An antibody Fv against a Nocardiopsis cupin

The surface this antibody covers is a stretch of β-strands, a neighbouring helical segment and several loops, where hydrophobic side chains mingle with charged ones. It belongs to a quercetin dioxygenase-like cupin family protein from Nocardiopsis. Nothing here has been measured at the bench: the structures and the changes in binding all come from computation.

Here is the target, which may be one domain of the protein: MADFATTDARVEFDHGHTEAVHLGGQFLNRMTLEPGWRWSEHMGAEAGTDLCMRTHTCLGMEGTLAFRTADGEEQRVGPGQVAFIPPGHDAWVEGDEPAVIVEWSMDR

And here is the starting Fv: VH: QVQLVQSGAEVKKPGASVKVSCRASGYSKTLRPIHWVRQAPGQGLEWMGWSDPNTGGTNYTQKFQGRVTLTTDTSINTAYMELSRLRPDDTAVYYCARLALFFFPSAPPSPWGQGTLVTVSS VL: QSVLTQPPSASGSPGQSVTISCTGTSNDVEAIGYVSWYQHHPGKAPKLMIYEVDERPSGVPDRFSGSKSGNTASLTVSGLQAEDEADYYCNSQLGLDTFVFGGGTKLTVL

Predicted complex (target, then binder):
Amino acid sequence: MADFATTDARVEFDHGHTEAVHLGGQFLNRMTLEPGWRWSEHMGAEAGTDLCMRTHTCLGMEGTLAFRTADGEEQRVGPGQVAFIPPGHDAWVEGDEPAVIVEWSMDR
Amino acid sequence: QVQLVQSGAEVKKPGASVKVSCRASGYSKTLRPIHWVRQAPGQGLEWMGWSDPNTGGTNYTQKFQGRVTLTTDTSINTAYMELSRLRPDDTAVYYCARLALFFFPSAPPSPWGQGTLVTVSS
Amino acid sequence: QSVLTQPPSASGSPGQSVTISCTGTSNDVEAIGYVSWYQHHPGKAPKLMIYEVDERPSGVPDRFSGSKSGNTASLTVSGLQAEDEADYYCNSQLGLDTFVFGGGTKLTVL
Repeated sequence: MADFATTDARVEFDHGHTEAVHLGGQFLNRMTLEPGWRWSEHMGAEAGTDLCMRTHTCLGMEGTLAFRTADGEEQRVGPGQVAFIPPGHDAWVEGDEPAVIVEWSMDR
Repeated sequence: QVQLVQSGAEVKKPGASVKVSCRASGYSKTLRPIHWVRQAPGQGLEWMGWSDPNTGGTNYTQKFQGRVTLTTDTSINTAYMELSRLRPDDTAVYYCARLALFFFPSAPPSPWGQGTLVTVSS
Repeated sequence: QSVLTQPPSASGSPGQSVTISCTGTSNDVEAIGYVSWYQHHPGKAPKLMIYEVDERPSGVPDRFSGSKSGNTASLTVSGLQAEDEADYYCNSQLGLDTFVFGGGTKLTVL
């Protein structure tokens, strides 16, 4: 059993933080993203890309995370919703509440 | 882009200590978890441990418990590795490497500093 | 266990493909699923070539590819070029704060 609230694996950044746990051979990541957060604005320079080229599988816990895929489609992840986000996306927090999501890697 | 710049080469006698610095500069100035890795002559890369300035957490491989101290000074974006009770087989190039947020939690060390040669001889 | 085994050397001619293996126990490679590969030219900083088994960081040419089958991860370098001559290390993350490197493979371009 693991608990995001007590993990020592935590990273702070502009407009949020993320916390990781290791369980059953997998890493799970809880991201807390403040209003105004946008991947292309806050993450792109460090990643060296204009868009996120990672694949995400995630569960929305609180608030709303919107994303736009390479084909131009926009979708939203809210509480209780599960999404697969392909490479070539941008993402941002919608509304005035933080977005909290849990993400994990697909089978590796 | 983030760059890691390490302190210069050191020559030490057995029994002494060495403290290697690793300063982060560039786009992201926030000091993040820093890995320390060494390479002895003719050997491969050996992970030593990491420190996380945000949580105060540290972890070292069992081999270095009791001899290595990893610290950070967030006011100057600098991490330090101190290795005590040096032996001739601690002669190695010592690298720092940063946790990149993009890769968290799969966190492969990247980017790396240029390396610091520490030579331990009598 | 915490050991990753690589062949000590590999070689190929320009334009050919070379595959470098990295074999561990189920706990070192398969259980965590997070294998990365580094290119190391002597005197320079190691460079990340592959992360999360098969992903390339920005700026790494697509002739570098990764894969995994069971407890063995592989780095394949296709279209081999002279500058690919280097030491290559696999790396596995054993937990949030524990990392292991393979012994390294010296790749020679003939």

Antibody residues carry HC or LC, for heavy or light chain, and unlabelled residues are the target's. Numbering is sequential along each chain, rather than by an antibody scheme. Each trial builds on the running best, which at first is the starting design.

1. We begin with HC L101I and LC G33S. HC L101, in CDR-H3, rests on V11, F13 and M43 and hydrogen-bonds to E46 through its backbone, while LC G33 has no stable partner. Predicted binding is essentially unchanged, so the running best stays. Isoleucine keeps those contacts and also leans on E46, and the serine finds no partner. This hydrophobic patch seems to accept either isomer.

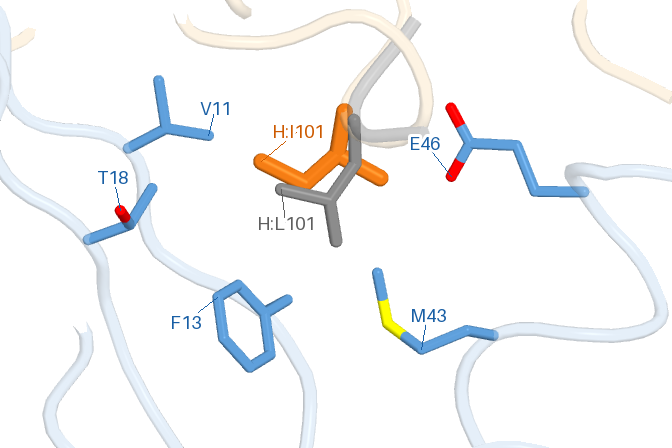
HC L101I beside V11, F13, M43 and E46, with the old side chain gray, the new one orange and the target's residues blue. Throughout, dashed lines are the polar contacts of just the one model drawn; only those that persist from model to model count as bonds in the text.

2. Next come HC F103Y and LC V53E. The phenylalanine only grazes R54, and the valine lies against R108. Predicted binding holds level, and neither mutation is kept. HC Y103 makes a backbone hydrogen bond to R54, but LC E53 has no lasting contact. Evidently, putting an acid near an arginine does not guarantee a salt bridge.

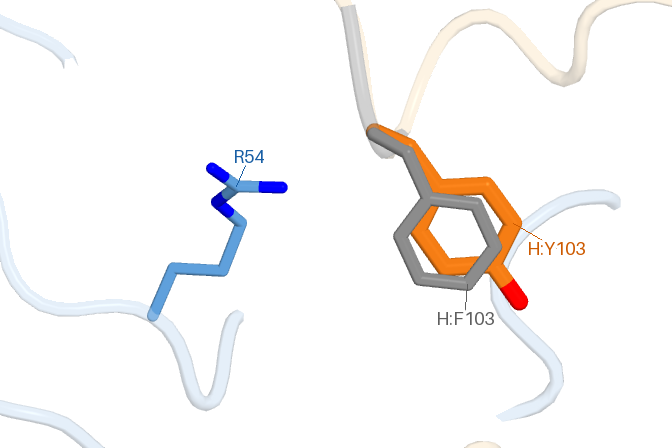
HC F103Y shown with R54.

3. This trial combines HC R98K, HC F104G, HC S106T and LC Y34F. HC R98 pairs with E46, HC F104 spreads over A9, V11, T18, E19, A20 and N29, and HC S106 is free of the target. LC Y34 touches F27 and hydrogen-bonds to S105. The set is predicted to weaken binding and is dropped. The antibody shifts: lysine keeps the salt bridge, threonine reaches M43, and LC F34 retains only F27. Glycine gives up nearly all the ring's packing, making it the likeliest culprit, though four simultaneous mutations leave that open.

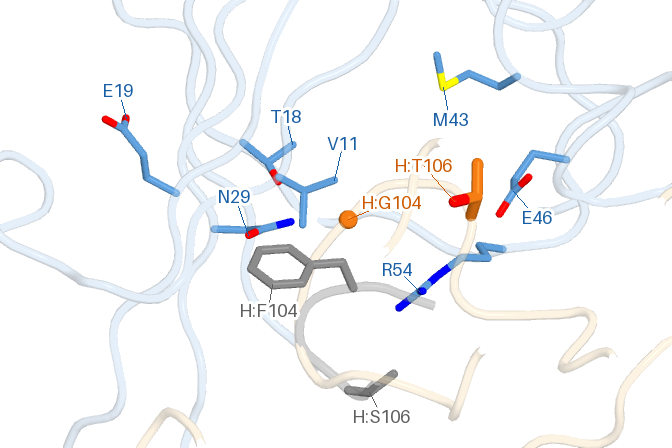
HC F104G and HC S106T, with V11, T18, E19, N29 and M43.

4. Now take HC D52N with LC I32T. The aspartate, in CDR-H2, brushes D8 and R10, and the isoleucine has no regular contact. Together they are predicted to strengthen binding, and both enter the running best. HC N52 hydrogen-bonds to the backbone of D8 and R10, and nearby HC N54 gains a bond to that of E12. An amide can donate hydrogen bonds where a carboxylate cannot, and it avoids repelling D8. That plausibly explains the gain, although LC T32, still without a partner, may contribute indirectly.

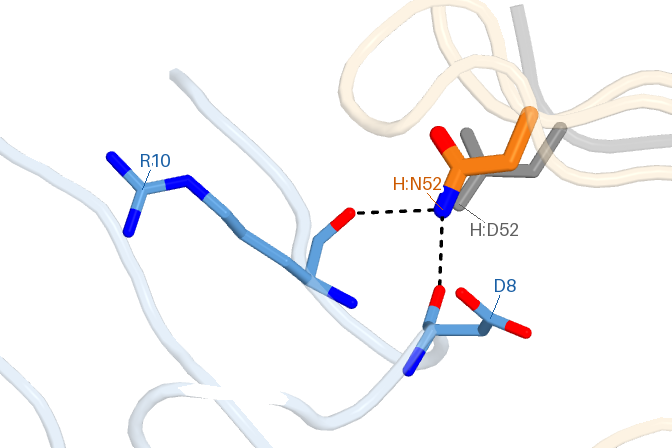
HC D52N alongside D8 and R10.

5. LC E30D shortens an acidic CDR-L1 side chain that has no consistent hold on the target. The prediction shows no real change in binding, and we keep the glutamate. Aspartate finds no partner either, and the small rearrangements elsewhere appear to balance out.

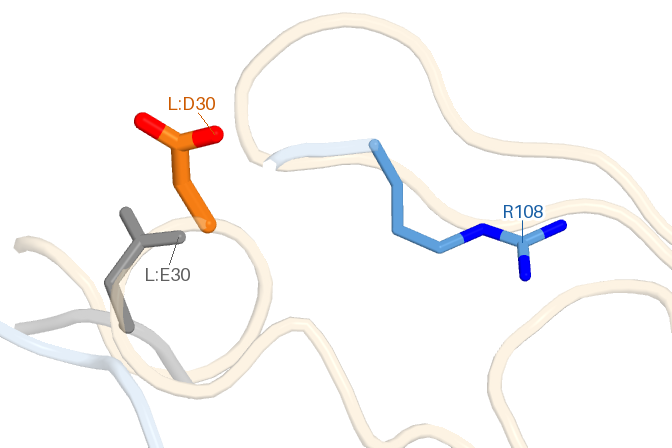
LC E30D shown with R108.

6. HC R32Q replaces a CDR-H1 arginine that touches V11 and forms a salt bridge with E46. On its own, this mutation is predicted to weaken binding, so the arginine stays. Glutamine hardly reaches E46, the antibody moves, and HC L101 comes off F13. New links from HC S28 to E46 and HC K29 to D14 do not compensate. The charge pair probably helps hold the antibody in position.

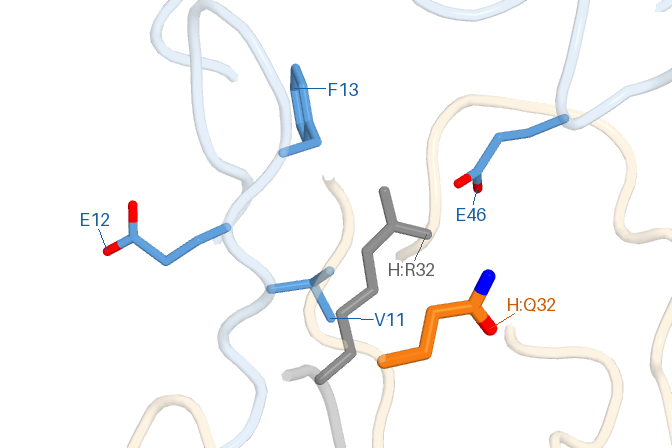
HC R32Q with V11, E12, F13 and E46.

7. LC T32L and LC D97P alter two residues with no steady target contact. Binding is predicted to stay much the same, and we keep neither. Leucine and proline also remain clear of the target, so their chemistry presumably matters little to the interface.

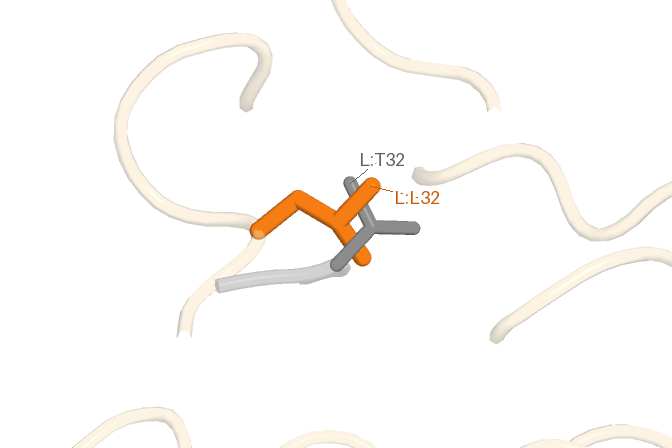
LC T32L, with no target residue near enough to draw.

8. LC G33N puts a side chain on a CDR-L1 glycine that has no stable contact. The model predicts that it strengthens binding, and it joins the running best. Asparagine hydrogen-bonds to the backbone of G25, and its neighbour LC Y34 now packs against Q26. HC F102 and HC F103 also gain backbone bonds to R54, though a few other contacts go. Serine found no partner here in trial 1, which suggests that the longer reach of the amide matters.

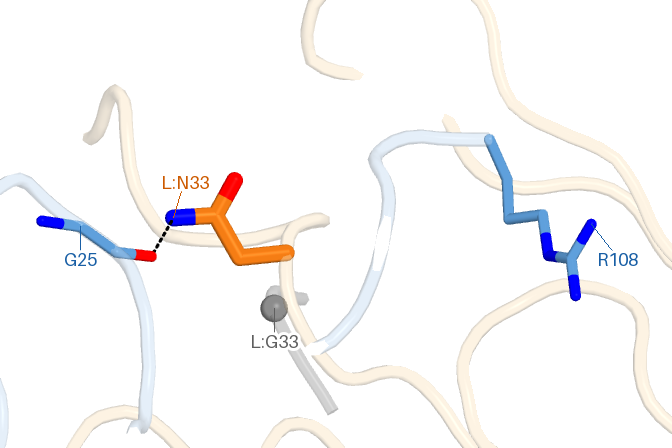
LC G33N with G25 and R108.

9. Here HC F103Y is paired with LC L94V. HC F103 now bonds to R54 through its backbone, and LC L94 skims H22. This pair is predicted to weaken binding sharply and is discarded. The antibody shifts, the tyrosine merely rests against R54, and HC L101 leaves F13 and M43. Valine still skims H22. Since HC F103Y was tolerated in trial 2, suspicion falls on the valine or the combination, but the contacts reveal no clear cause.

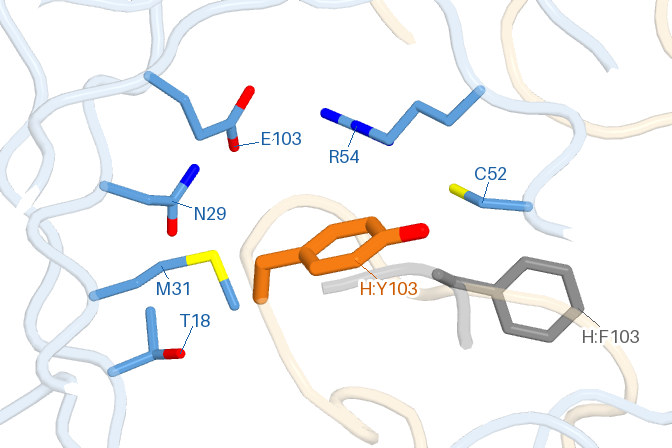
HC F103Y with N29, M31, C52 and R54, the old binder laid onto the new pose.

10. HC A100M and HC P105Y enlarge two CDR-H3 residues. The alanine sits against E46, and the proline against F27 and N29. Predicted binding weakens, leaving the running best as it is. Methionine has no stable contact, while tyrosine reaches M31, M43 and H56, hydrogen-bonding to the histidine. In this altered pose HC L101 loses F13, M43 and its bond to E46. The added bulk seems to win new contacts at the expense of established ones.

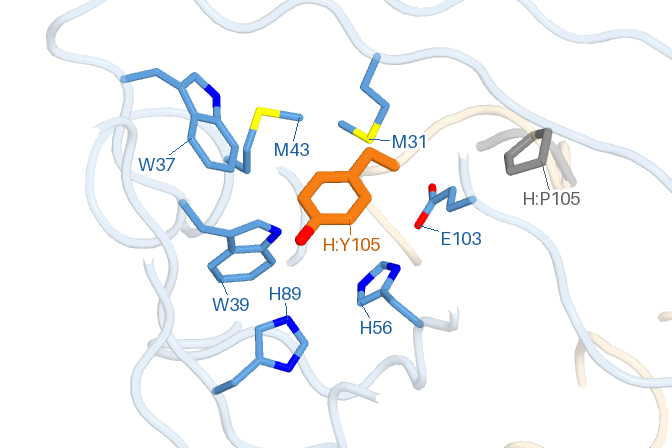
HC P105Y among M31, M43 and H56, the old binder laid onto the new pose.

11. We turn to LC Y34E and LC L96F. The tyrosine packs against Q26 and F27 and bonds to the F27 backbone, while the leucine, in CDR-L3, nestles among A9, A20, V21, H22 and F27. The mutations are predicted to weaken binding greatly, and neither is kept. Glutamate only brushes R108. Phenylalanine keeps A9 and F27 and adds D8, but loses A20, V21 and H22. Either loss could matter: a charged chain is a poor substitute for an aromatic face, and a flat ring may not fit where leucine does.

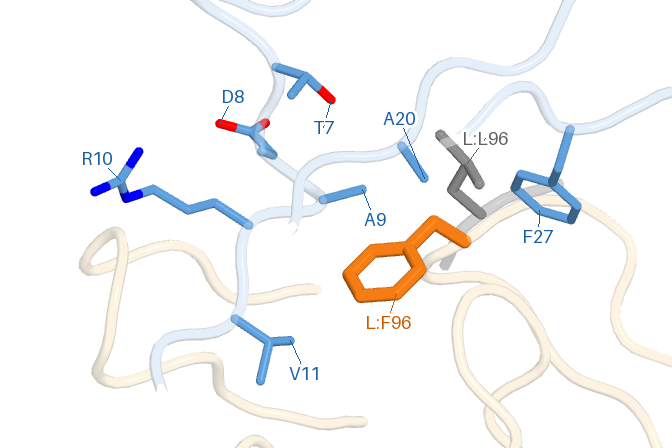
LC L96F with D8, A9, A20 and F27.

12. HC P105Y now comes alone, again replacing the proline on F27 and N29. It is predicted to weaken binding by a wide margin, so the proline remains. Tyrosine moves to M31 and M43, the antibody is displaced, and HC L101 again loses F13 and M43. This mutation therefore needs no help from HC A100M to do harm, perhaps because proline is compact and also constrains the loop.

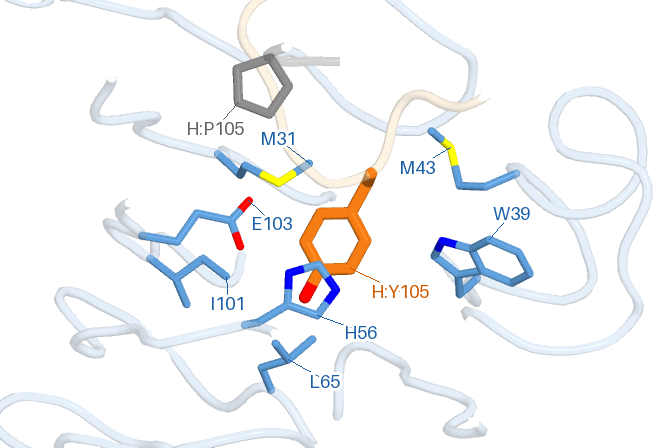
HC P105Y with M31, M43 and H56, the old binder laid onto the new pose.

13. Consider HC F102Y with HC P108A. The phenylalanine packs against W39, A47 and R54, with a backbone bond to R54, and the proline has no steady contact. The predicted result is a large weakening of binding, and both are set aside. Tyrosine keeps all of those contacts and alanine makes none, so the local contacts do not explain the drop. Losing the proline might loosen CDR-H3, but this trial cannot separate the two mutations.

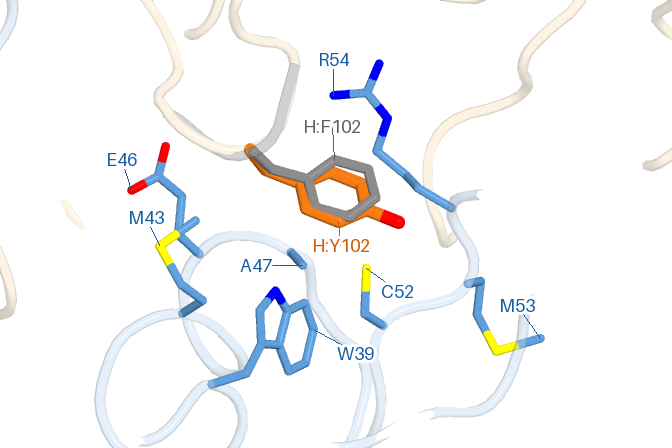
HC F102Y beside W39, A47 and R54.

14. HC P105I accompanies the framework mutation LC Y51T. The proline lies on F27 and N29, and the tyrosine just reaches R54. These are predicted to weaken binding and are not carried forward. Isoleucine goes to M31 and W37, threonine touches nothing consistently, and the shifted antibody again loses the hold of HC L101 on F13 and M43. The resemblance to the tyrosine variants points to the missing proline, although LC Y51T may share the blame.

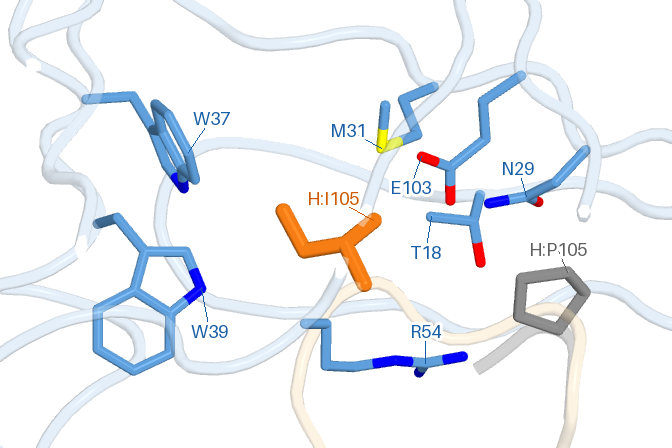
HC P105I with N29, M31 and W37, the old binder laid onto the new pose.

15. This trial brings together HC Y27E, HC F102Y, HC F103Y and LC E55K. HC Y27 has no steady contact at this stage, HC F102 packs against W39, A47 and R54, both phenylalanines bond to R54 through their backbones, and LC E55 pairs with R108. The combination is predicted to strengthen binding, and all four enter the running best. The tyrosines preserve those contacts, with HC Y102 adding a backbone bond to E46. HC E27 grazes E46, and LC K55 gives up the salt bridge. No single mutation can take the credit. Still, both tyrosines are acceptable in this setting, which makes HC P108A the stronger suspect in trial 13.

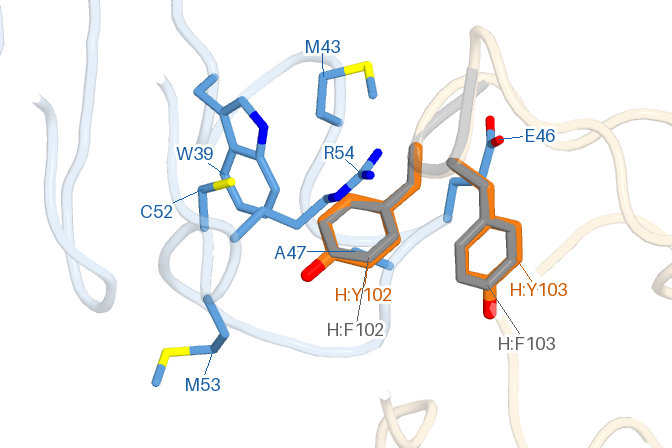
HC F102Y and HC F103Y with W39, E46, A47 and R54.

16. LC E52T replaces a CDR-L2 glutamate that forms a salt bridge with R54. Binding is predicted to weaken, and the glutamate stays. Threonine touches R108 instead, while HC Y103 loses its bond to R54 and LC N33 its bond to G25. The acid probably both offsets the charge of R54 and positions it for CDR-H3.

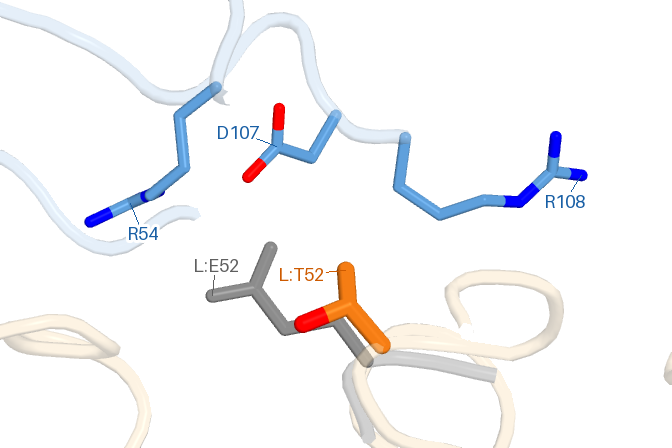
LC E52T with R54, D107 and R108.

The best design overall is the one from trial 15, predicted to bind far more strongly than the start, with a confidently modelled interface. It carries HC Y27E, HC D52N, HC F102Y, HC F103Y, LC I32T, LC G33N and LC E55K.

Here is its sequence: VH: QVQLVQSGAEVKKPGASVKVSCRASGESKTLRPIHWVRQAPGQGLEWMGWSNPNTGGTNYTQKFQGRVTLTTDTSINTAYMELSRLRPDDTAVYYCARLALYYFPSAPPSPWGQGTLVTVSS VL: QSVLTQPPSASGSPGQSVTISCTGTSNDVEATNYVSWYQHHPGKAPKLMIYEVDKRPSGVPDRFSGSKSGNTASLTVSGLQAEDEADYYCNSQLGLDTFVFGGGTKLTVL

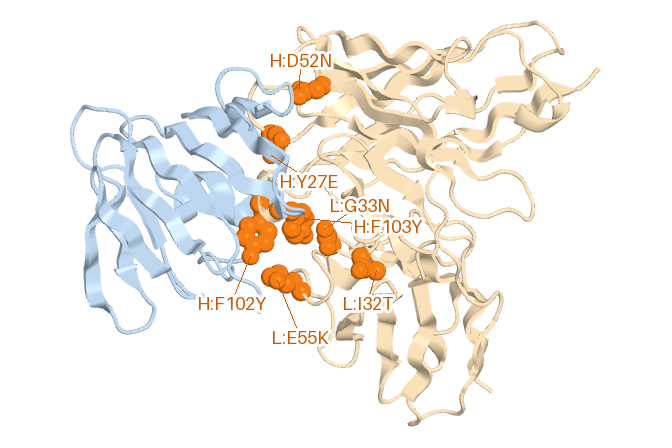
The final complex, with the target pale blue, the binder pale orange and side chains that differ from the start as orange spheres.

So what does this target want? The predictions favor a largely hydrophobic CDR-H3 at the centre: leucine or isoleucine at HC 101 against F13 and M43, an aromatic ring at HC 102 against W39, phenylalanine at HC 104 across the strands, and proline at HC 105 on F27 and N29. The light chain completes the packing around F27 with LC Y34 and LC L96.

Around that core, the predictions favor positive charges at HC 32 and HC 98 facing E46, and an acid at LC 52 facing R54. They also favor asparagines at HC 52 and LC 33, where the target offers backbone groups for hydrogen bonding. The salt bridge from LC 55 to R108 appears dispensable.

What they argue against is removing the charge at HC 32 or LC 52, adding bulk at HC 105, and stripping the rings from HC 104 or LC 34, though those rings were only changed alongside other mutations. HC P108 and LC L94 deserve caution despite touching little or nothing. And whenever the antibody shifts and HC L101 leaves F13, predicted binding weakens, whatever new contacts appear.